The target is an addiction module antidote protein of the HigA family, from Bacillota.

Target sequence: MLHRENQTKQYHTSSAADLLKEVMDYYDITQADLAERIGVSQKNISDILNRKRYLTEVLVIRIEKVMGISSKLLLSLDSNYKLQLAEQDSNTTTET

Starting nanobody, numbered sequentially along the chain: EVQLVESGGGLVQAGGSLRLSCVASGITSDMPLMAWYRQPPGNERDWVATIFKDRTFYADSVKGRFTVSRDNAKNTLYLQMNSLEPEDTATYYCWDFSDRIWGQGTLVTVSS

Here is the predicted structure of the unmutated complex.
């Protein structure tokens, strides 16, 4: 809550985990349910949703089969998110 | 039960615009998560755009040219396609997460 990860900025870059979390919250899908359906531990899901790890290609395909969310969307989100983080680090050393 | 029907496809010249519609019927619950996919002739279905509540997401190949939107009162999802290119030629499909269903598709052909 006190962290600034959800600031409203012009480039609202979301990770795949952010989208998954929001969809799961909306549909009341628990981490345990998702973990069971895609065949991973609940800890693995928790680490992904808390941005401690990125989704693998295998997992995004399994998520697509279970939830119908495009694996390409999920991979694209993480690709853009990683790029955005790198750009933010670069930009914080120089003024606009 | 729930059905999605796409429309608005057709033949358009490169550089042109089209607006696709996807009308949902038989709905028993909200449809906050919907998407557009496309299948070029002889190729696999490829993701185009997704809308979740008020947020929109786009494949890199269409970003800046395509806009997904919806009218909840009409249960209709739209895809505004601008600056069309021949590689945008495909059958476009609407998809809904809540019911895990696809529409029948609408063909878009972009001529050079």
């Amino acid at each position: 809550m006190l962290h600034r990860e959800n600031q409203t900025k012009q480039y609202h870059t979301s990770s795949a985990a952010d989208l998954l979390k929001e969809v799961m919250d909306y549909y009341d899908i628990t981490q345990a349910d998702l973990a069971e359906r895609i065949g991973v531990s609940q800890k693995n899901i928790s680490d992904i949703l808390n941005r401690k790890r990125y989704l693998t290609e295998v997992l995004v395909i399994r998520i697509e089969k279970v939830m119908g969310i495009s694996s390409k969307l999920l991979l694209s989100l993480d690709s853009n998110y990683k790029l955005q983080l790198a750009e933010q680090d670069s930009n914080t050393t120089t003024e606009t | 039960e729930v059905q999605l029907v796409e429309s608005g496809g057709g033949l358009v010249q490169a550089g042109g615009s089209l607006r696709l519609s996807c009308v949902a019927s038989g709905i028993t619950s909200d449809m906050p998560l919907m998407a557009w996919y496309r299948q070029p002739p002889g190729n696999e279905r490829d993701w185009v755009a997704t809308i979740f509540k008020d947020r929109t997401f786009y494949a890199d190949s269409v970003k800046g040219r395509f806009t997904v939107s919806r009218d909840n009162a009409k249960n209709t999802l739209y895809l505004q396609m601008n600056s069309l290119e021949p590689e945008d030629t495909a059958t476009y499909y609407c998809w809904d997460f809540s019911d895990r269903i696809w529409g029948q598709g609408t063909l878009v052909t972009v001529s050079s």

All structures and binding effects described here are computed, and none has been measured.

## Step 1: W95S

The binder's W95, in CDR3, rests against the target's G68. Carrying W95S, the binder is predicted to attach far less firmly, so the starting design remains the parent sequence.

Serine finds no lasting contact, the binder shifts, and its S98 loses a hydrogen bond to target Y27. Glycine has no side chain, so a broad ring can lie close to its backbone, and serine is probably too small to fill that space.

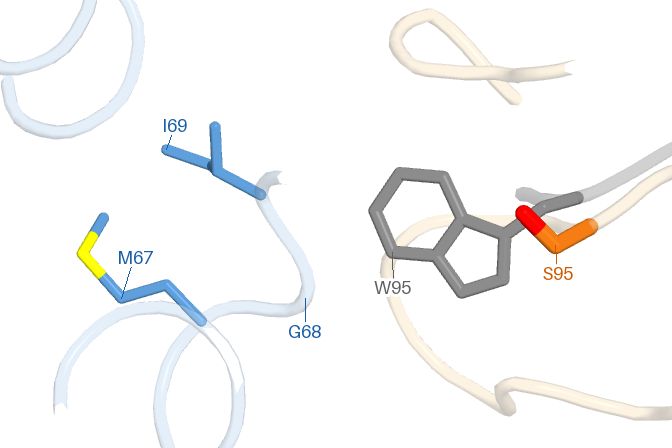
W95S beside target M67, G68 and I69, with the old side chain gray, the new one orange and target residues blue. Throughout, dashed lines are the polar contacts of just the one model drawn; the discussion ignores those that don't recur across predictions.

## Step 2: F52Q

F52, in CDR2, lies against the target's helical residues L19, E22 and V23. Under F52Q, predicted affinity moves downward, and the mutation is dropped.

Glutamine still touches L19 and forms a hydrogen bond to E22, but both it and the binder's L33 lose V23. The new polar bond apparently cannot repay the lost hydrophobic contact.

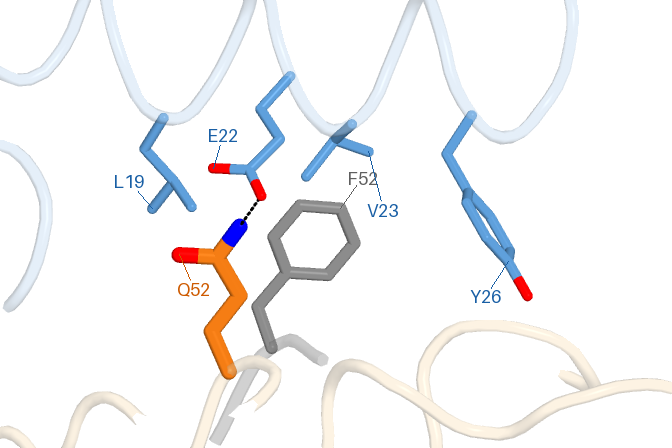
F52Q with target L19, E22, V23 and Y26.

## Step 3: F57A and W95F

F57, in CDR2, covers target L73 and L77, while W95 meets G68. Introduced together, F57A and W95F are a large predicted setback for binding, and neither is kept.

The model cannot place this binder reliably. Both mutations remove hydrophobic bulk, a plausible cause, but their effects cannot be separated.

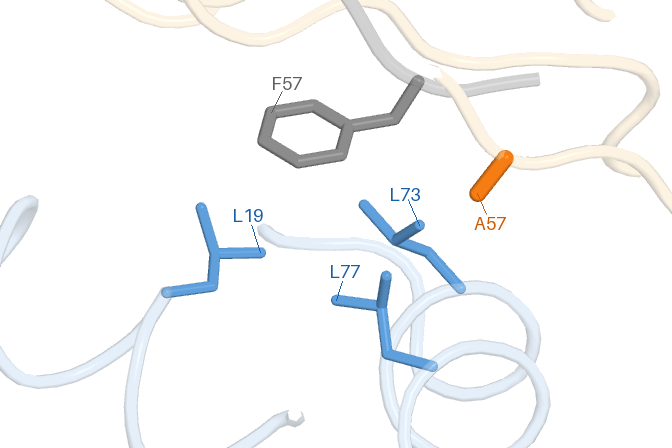
F57A with target L19, L73 and L77.

## Step 4: F97W

F97, in CDR3, sits against target Y27 and M67. Following F97W, the binder is expected to bind less tightly, so the parent sequence stands.

Tryptophan keeps those neighbors and adds V23, I29 and G68. The contacts do not explain the decline, though the wider, rigid ring may fit awkwardly. Touching more residues does not guarantee a better fit.

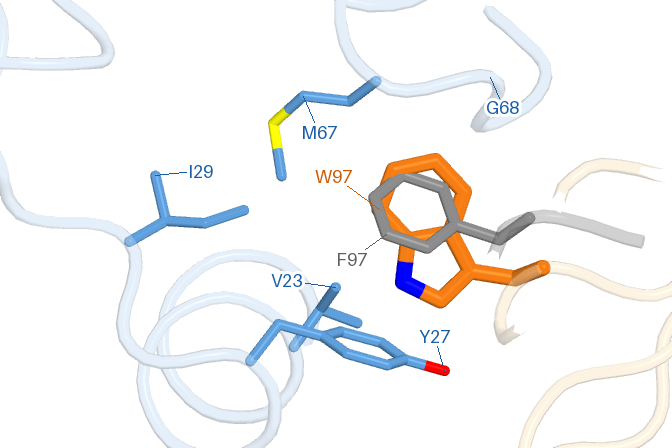
F97W with target V23, Y27, I29, M67 and G68.

## Step 5: W95T

This step replaces W95, the ring over target G68, with threonine. According to the structural model, W95T greatly decreases binding, and tryptophan stays.

No dependable binding arrangement emerges. As with serine, a small polar side chain seems unable to stand in for the broad ring.

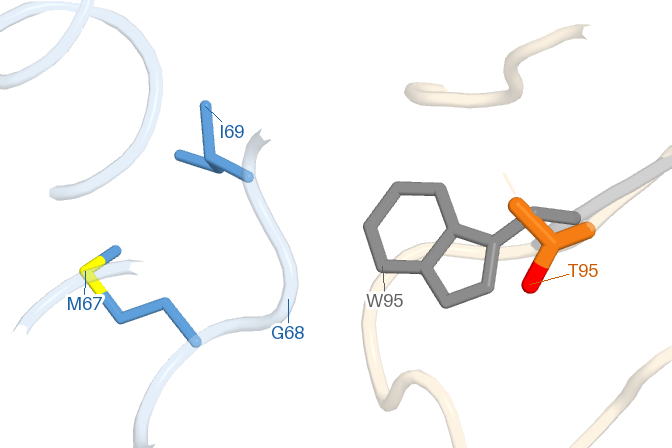
W95T laid onto the parent's pose, with target M67, G68 and I69.

## Step 6: S98H

S98, in CDR3, touches target Y27 and hydrogen-bonds to it. Carrying S98H, the binder is predicted to attach with about equal firmness, and the mutation is not adopted.

Histidine leans on Y27 without the hydrogen bond. Its ring may make up the difference, or the bond may contribute little.

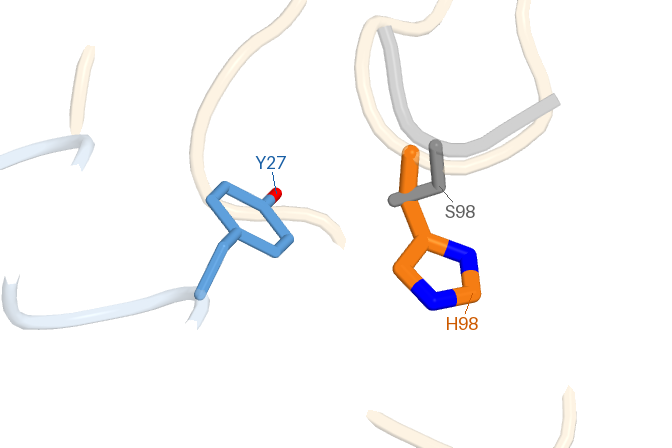
S98H with target Y27.

## Step 7: K53E

K53, in CDR2, lies along target Y26. Under K53E, computed affinity hardly moves, so lysine remains.

Glutamate only grazes Y26. Tolerance of both a reversed charge and a reduced contact suggests that this position contributes little.

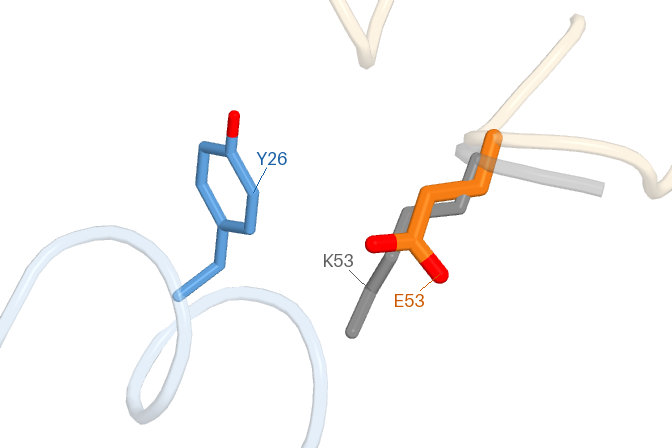
K53E with target Y26.

## Step 8: Y58D

Y58, in CDR2, has no persistent contact with the target. Introduced into this binder, Y58D is predicted to be roughly neutral for binding, and it is set aside.

Aspartate also stays clear of the target, which probably explains why such different chemistry matters so little.

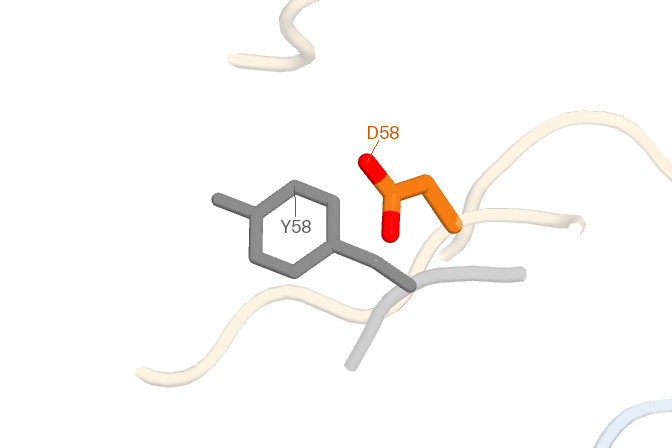
Y58D, with no target residue near enough to be drawn.

## Step 9: R100Y

R100, in CDR3, hydrogen-bonds to the backbone of target V66 and rests on M67. Following R100Y, the binder is expected to bind about as tightly as the parent sequence, which is retained.

Tyrosine keeps the M67 contact and gives up the hydrogen bond. Aromatic rings pair well with methionine, which may offset that loss.

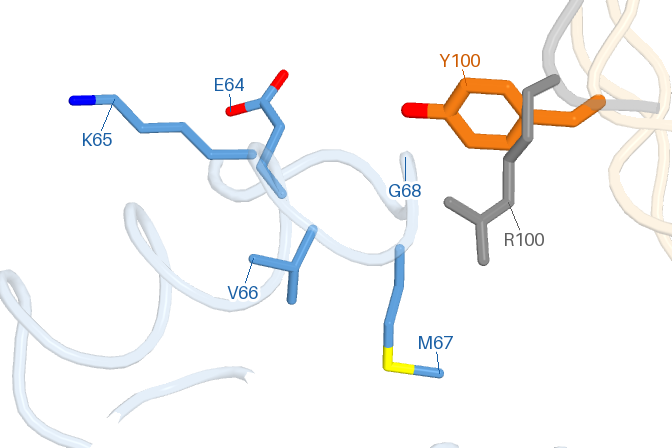
R100Y with target residues E64 through G68.

## Step 10: R100W

The same arginine, touching target M67 and the V66 backbone, now becomes tryptophan. According to the structural model, R100W leaves binding essentially unaffected, and the parent sequence is unchanged.

The ring spreads over V66, M67 and G68, but the backbone hydrogen bond disappears, as does one between binder R55 and target S14. These gains and losses may cancel.

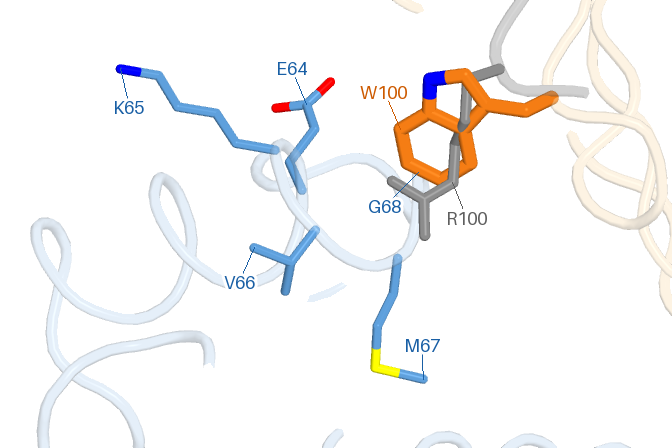
R100W with target residues E64 through G68.

## Step 11: F97R

This step puts arginine in place of F97, which contacts target Y27 and M67. Carrying F97R, the binder is predicted to attach more firmly, and this variant becomes the parent sequence.

Arginine preserves both contacts and adds a hydrogen bond to the M67 backbone. Elsewhere, binder Y37 gains a hydrogen bond to target E64, and W95 gains one to the G68 backbone. A slender, flexible side chain with a polar tip seems to suit this site better than either ring.

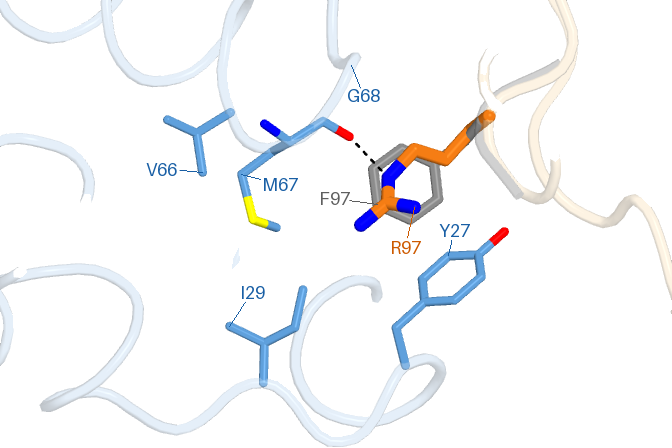
F97R with target Y27, I29, V66, M67 and G68.

## Step 12: F57L

F57 spans target L73 and L77. Under F57L, modelled affinity moves downward, so phenylalanine is kept.

Leucine reaches only L73. Binder Y37 now touches target S70 but loses its bond to E64, and binder L33 loses target V23. Being hydrophobic is apparently not enough here, and the ring's reach probably matters too.

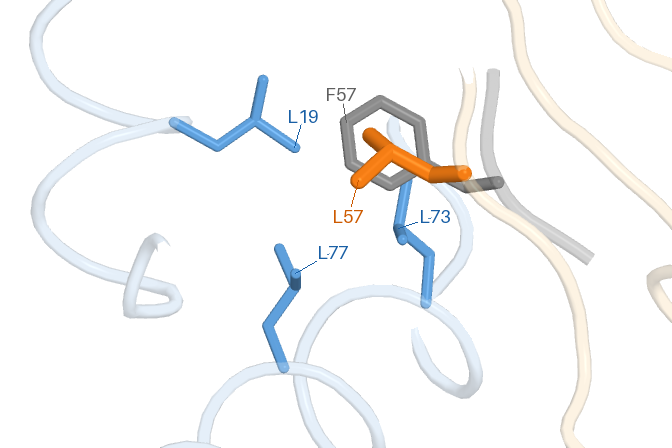
F57L with target L19, L73 and L77.

## Step 13: L33D and F52W

L33, in CDR1, touches target V23, and F52 meets L19, E22 and V23. Introduced as a pair, L33D and F52W are a major setback for predicted binding, and both are discarded.

The model finds no trustworthy placement for the binder. Aspartate puts a charge against a nonpolar surface and tryptophan may crowd the helix, but either or both could be responsible.

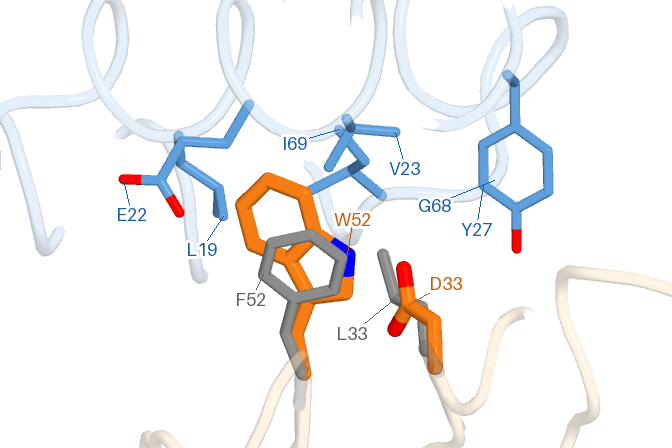
L33D and F52W laid onto the parent's pose, with target L19, E22, V23, Y27, G68 and I69.

## Step 14: L33F and S98T

L33 contacts target V23, and S98 hydrogen-bonds to target Y27. Following L33F and S98T, the binder is expected to bind more tightly, and both mutations join F97R in the parent sequence.

F33 bridges V23 and I69, while T98 keeps the hydrogen bond and also nestles against Y27. Binder R100 regains contact with M67 and is no longer close to the like charge of target R37. The hydrogen bonds that Y37 and W95 gained in step 11 are lost. Fuller nonpolar contact plausibly outweighs them, although neither mutation can be credited alone.

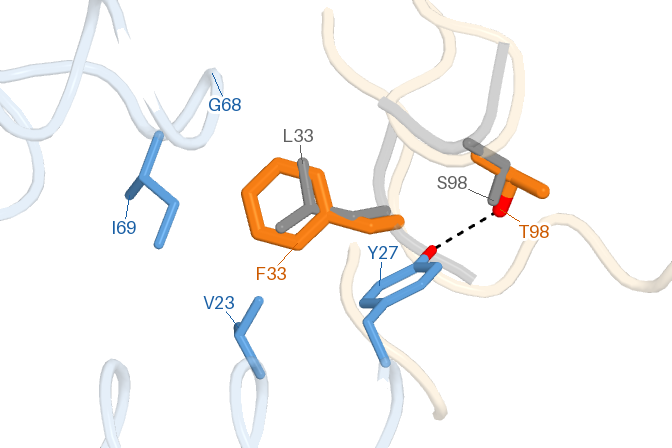
L33F and S98T with target V23, Y27, G68 and I69.

## Step 15: P32L and F52L

P32, in CDR1, rests on target Y26, and F52 covers L19, E22 and V23. According to the structural model, P32L with F52L sharply decreases binding, and neither is carried forward.

L32 still meets Y26, but L52 only brushes L19 and E22 and loses V23. That echoes F52Q and points toward the missing ring, though removing proline may also loosen CDR1.

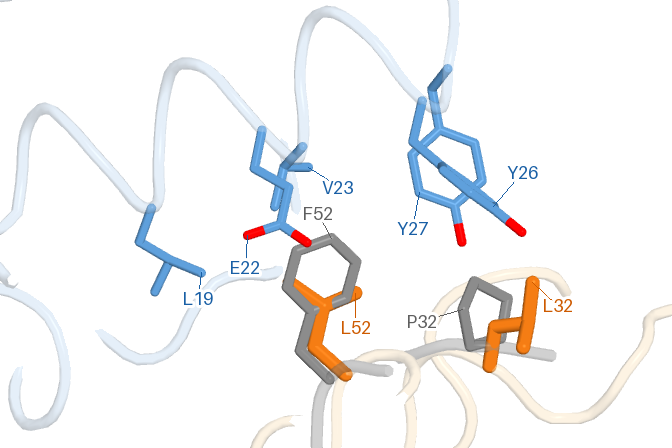
P32L and F52L with target L19, E22, V23, Y26 and Y27.

## Step 16: R100W

R100W is tried again, now alongside F33, R97 and T98, where the arginine touches target M67 and hydrogen-bonds to the V66 backbone. Carrying R100W, this binder is predicted to attach more firmly, and the mutation is kept.

Tryptophan trades the hydrogen bond for a broad contact with M67 and G68. Unlike in step 10, the bond between binder R55 and target S14 survives, which may contribute to the difference. A mutation that is neutral in one sequence can help in another.

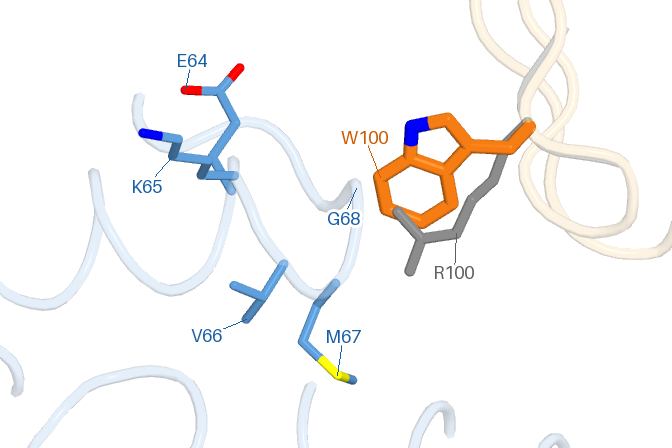
R100W in the updated parent sequence, with target residues E64 through G68.

## What this target wants

The best design combines L33F, F97R, S98T and R100W. Its modelled interface is confident, and its predicted binding is far better than that of the start.

Final sequence: EVQLVESGGGLVQAGGSLRLSCVASGITSDMPFMAWYRQPPGNERDWVATIFKDRTFYADSVKGRFTVSRDNAKNTLYLQMNSLEPEDTATYYCWDRTDWIWGQGTLVTVSS

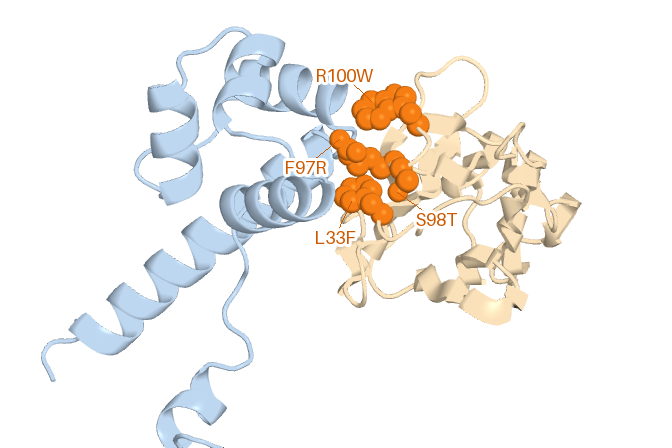
The whole final complex, with the target pale blue, the binder pale orange and the side chains that differ from the start as orange spheres.

The predictions favor aromatic side chains over the target's nonpolar patches: binder F52 on L19 and V23, F57 across L73 and L77, and W95 against G68. In the final context, they also favor F33 between target V23 and I69, and W100 over M67 and G68. Near target Y27, they favor side chains that combine close contact with hydrogen bonding, namely R97, which reaches the M67 backbone, and T98, although the latter was tested only together with F33.

Binder W47 and T50 also meet target L73, and salt bridges join binder D46 to target K72 and binder R55 to target E22. These positions were never varied, so their importance is untested. Positions 53 and 58 appear tolerant of change.

The predictions argue against small polar residues at binder position 95, giving up phenylalanine at 52 or 57, and tryptophan at 97. A negative charge at 33 is also suspect, though it was tried only as part of a pair.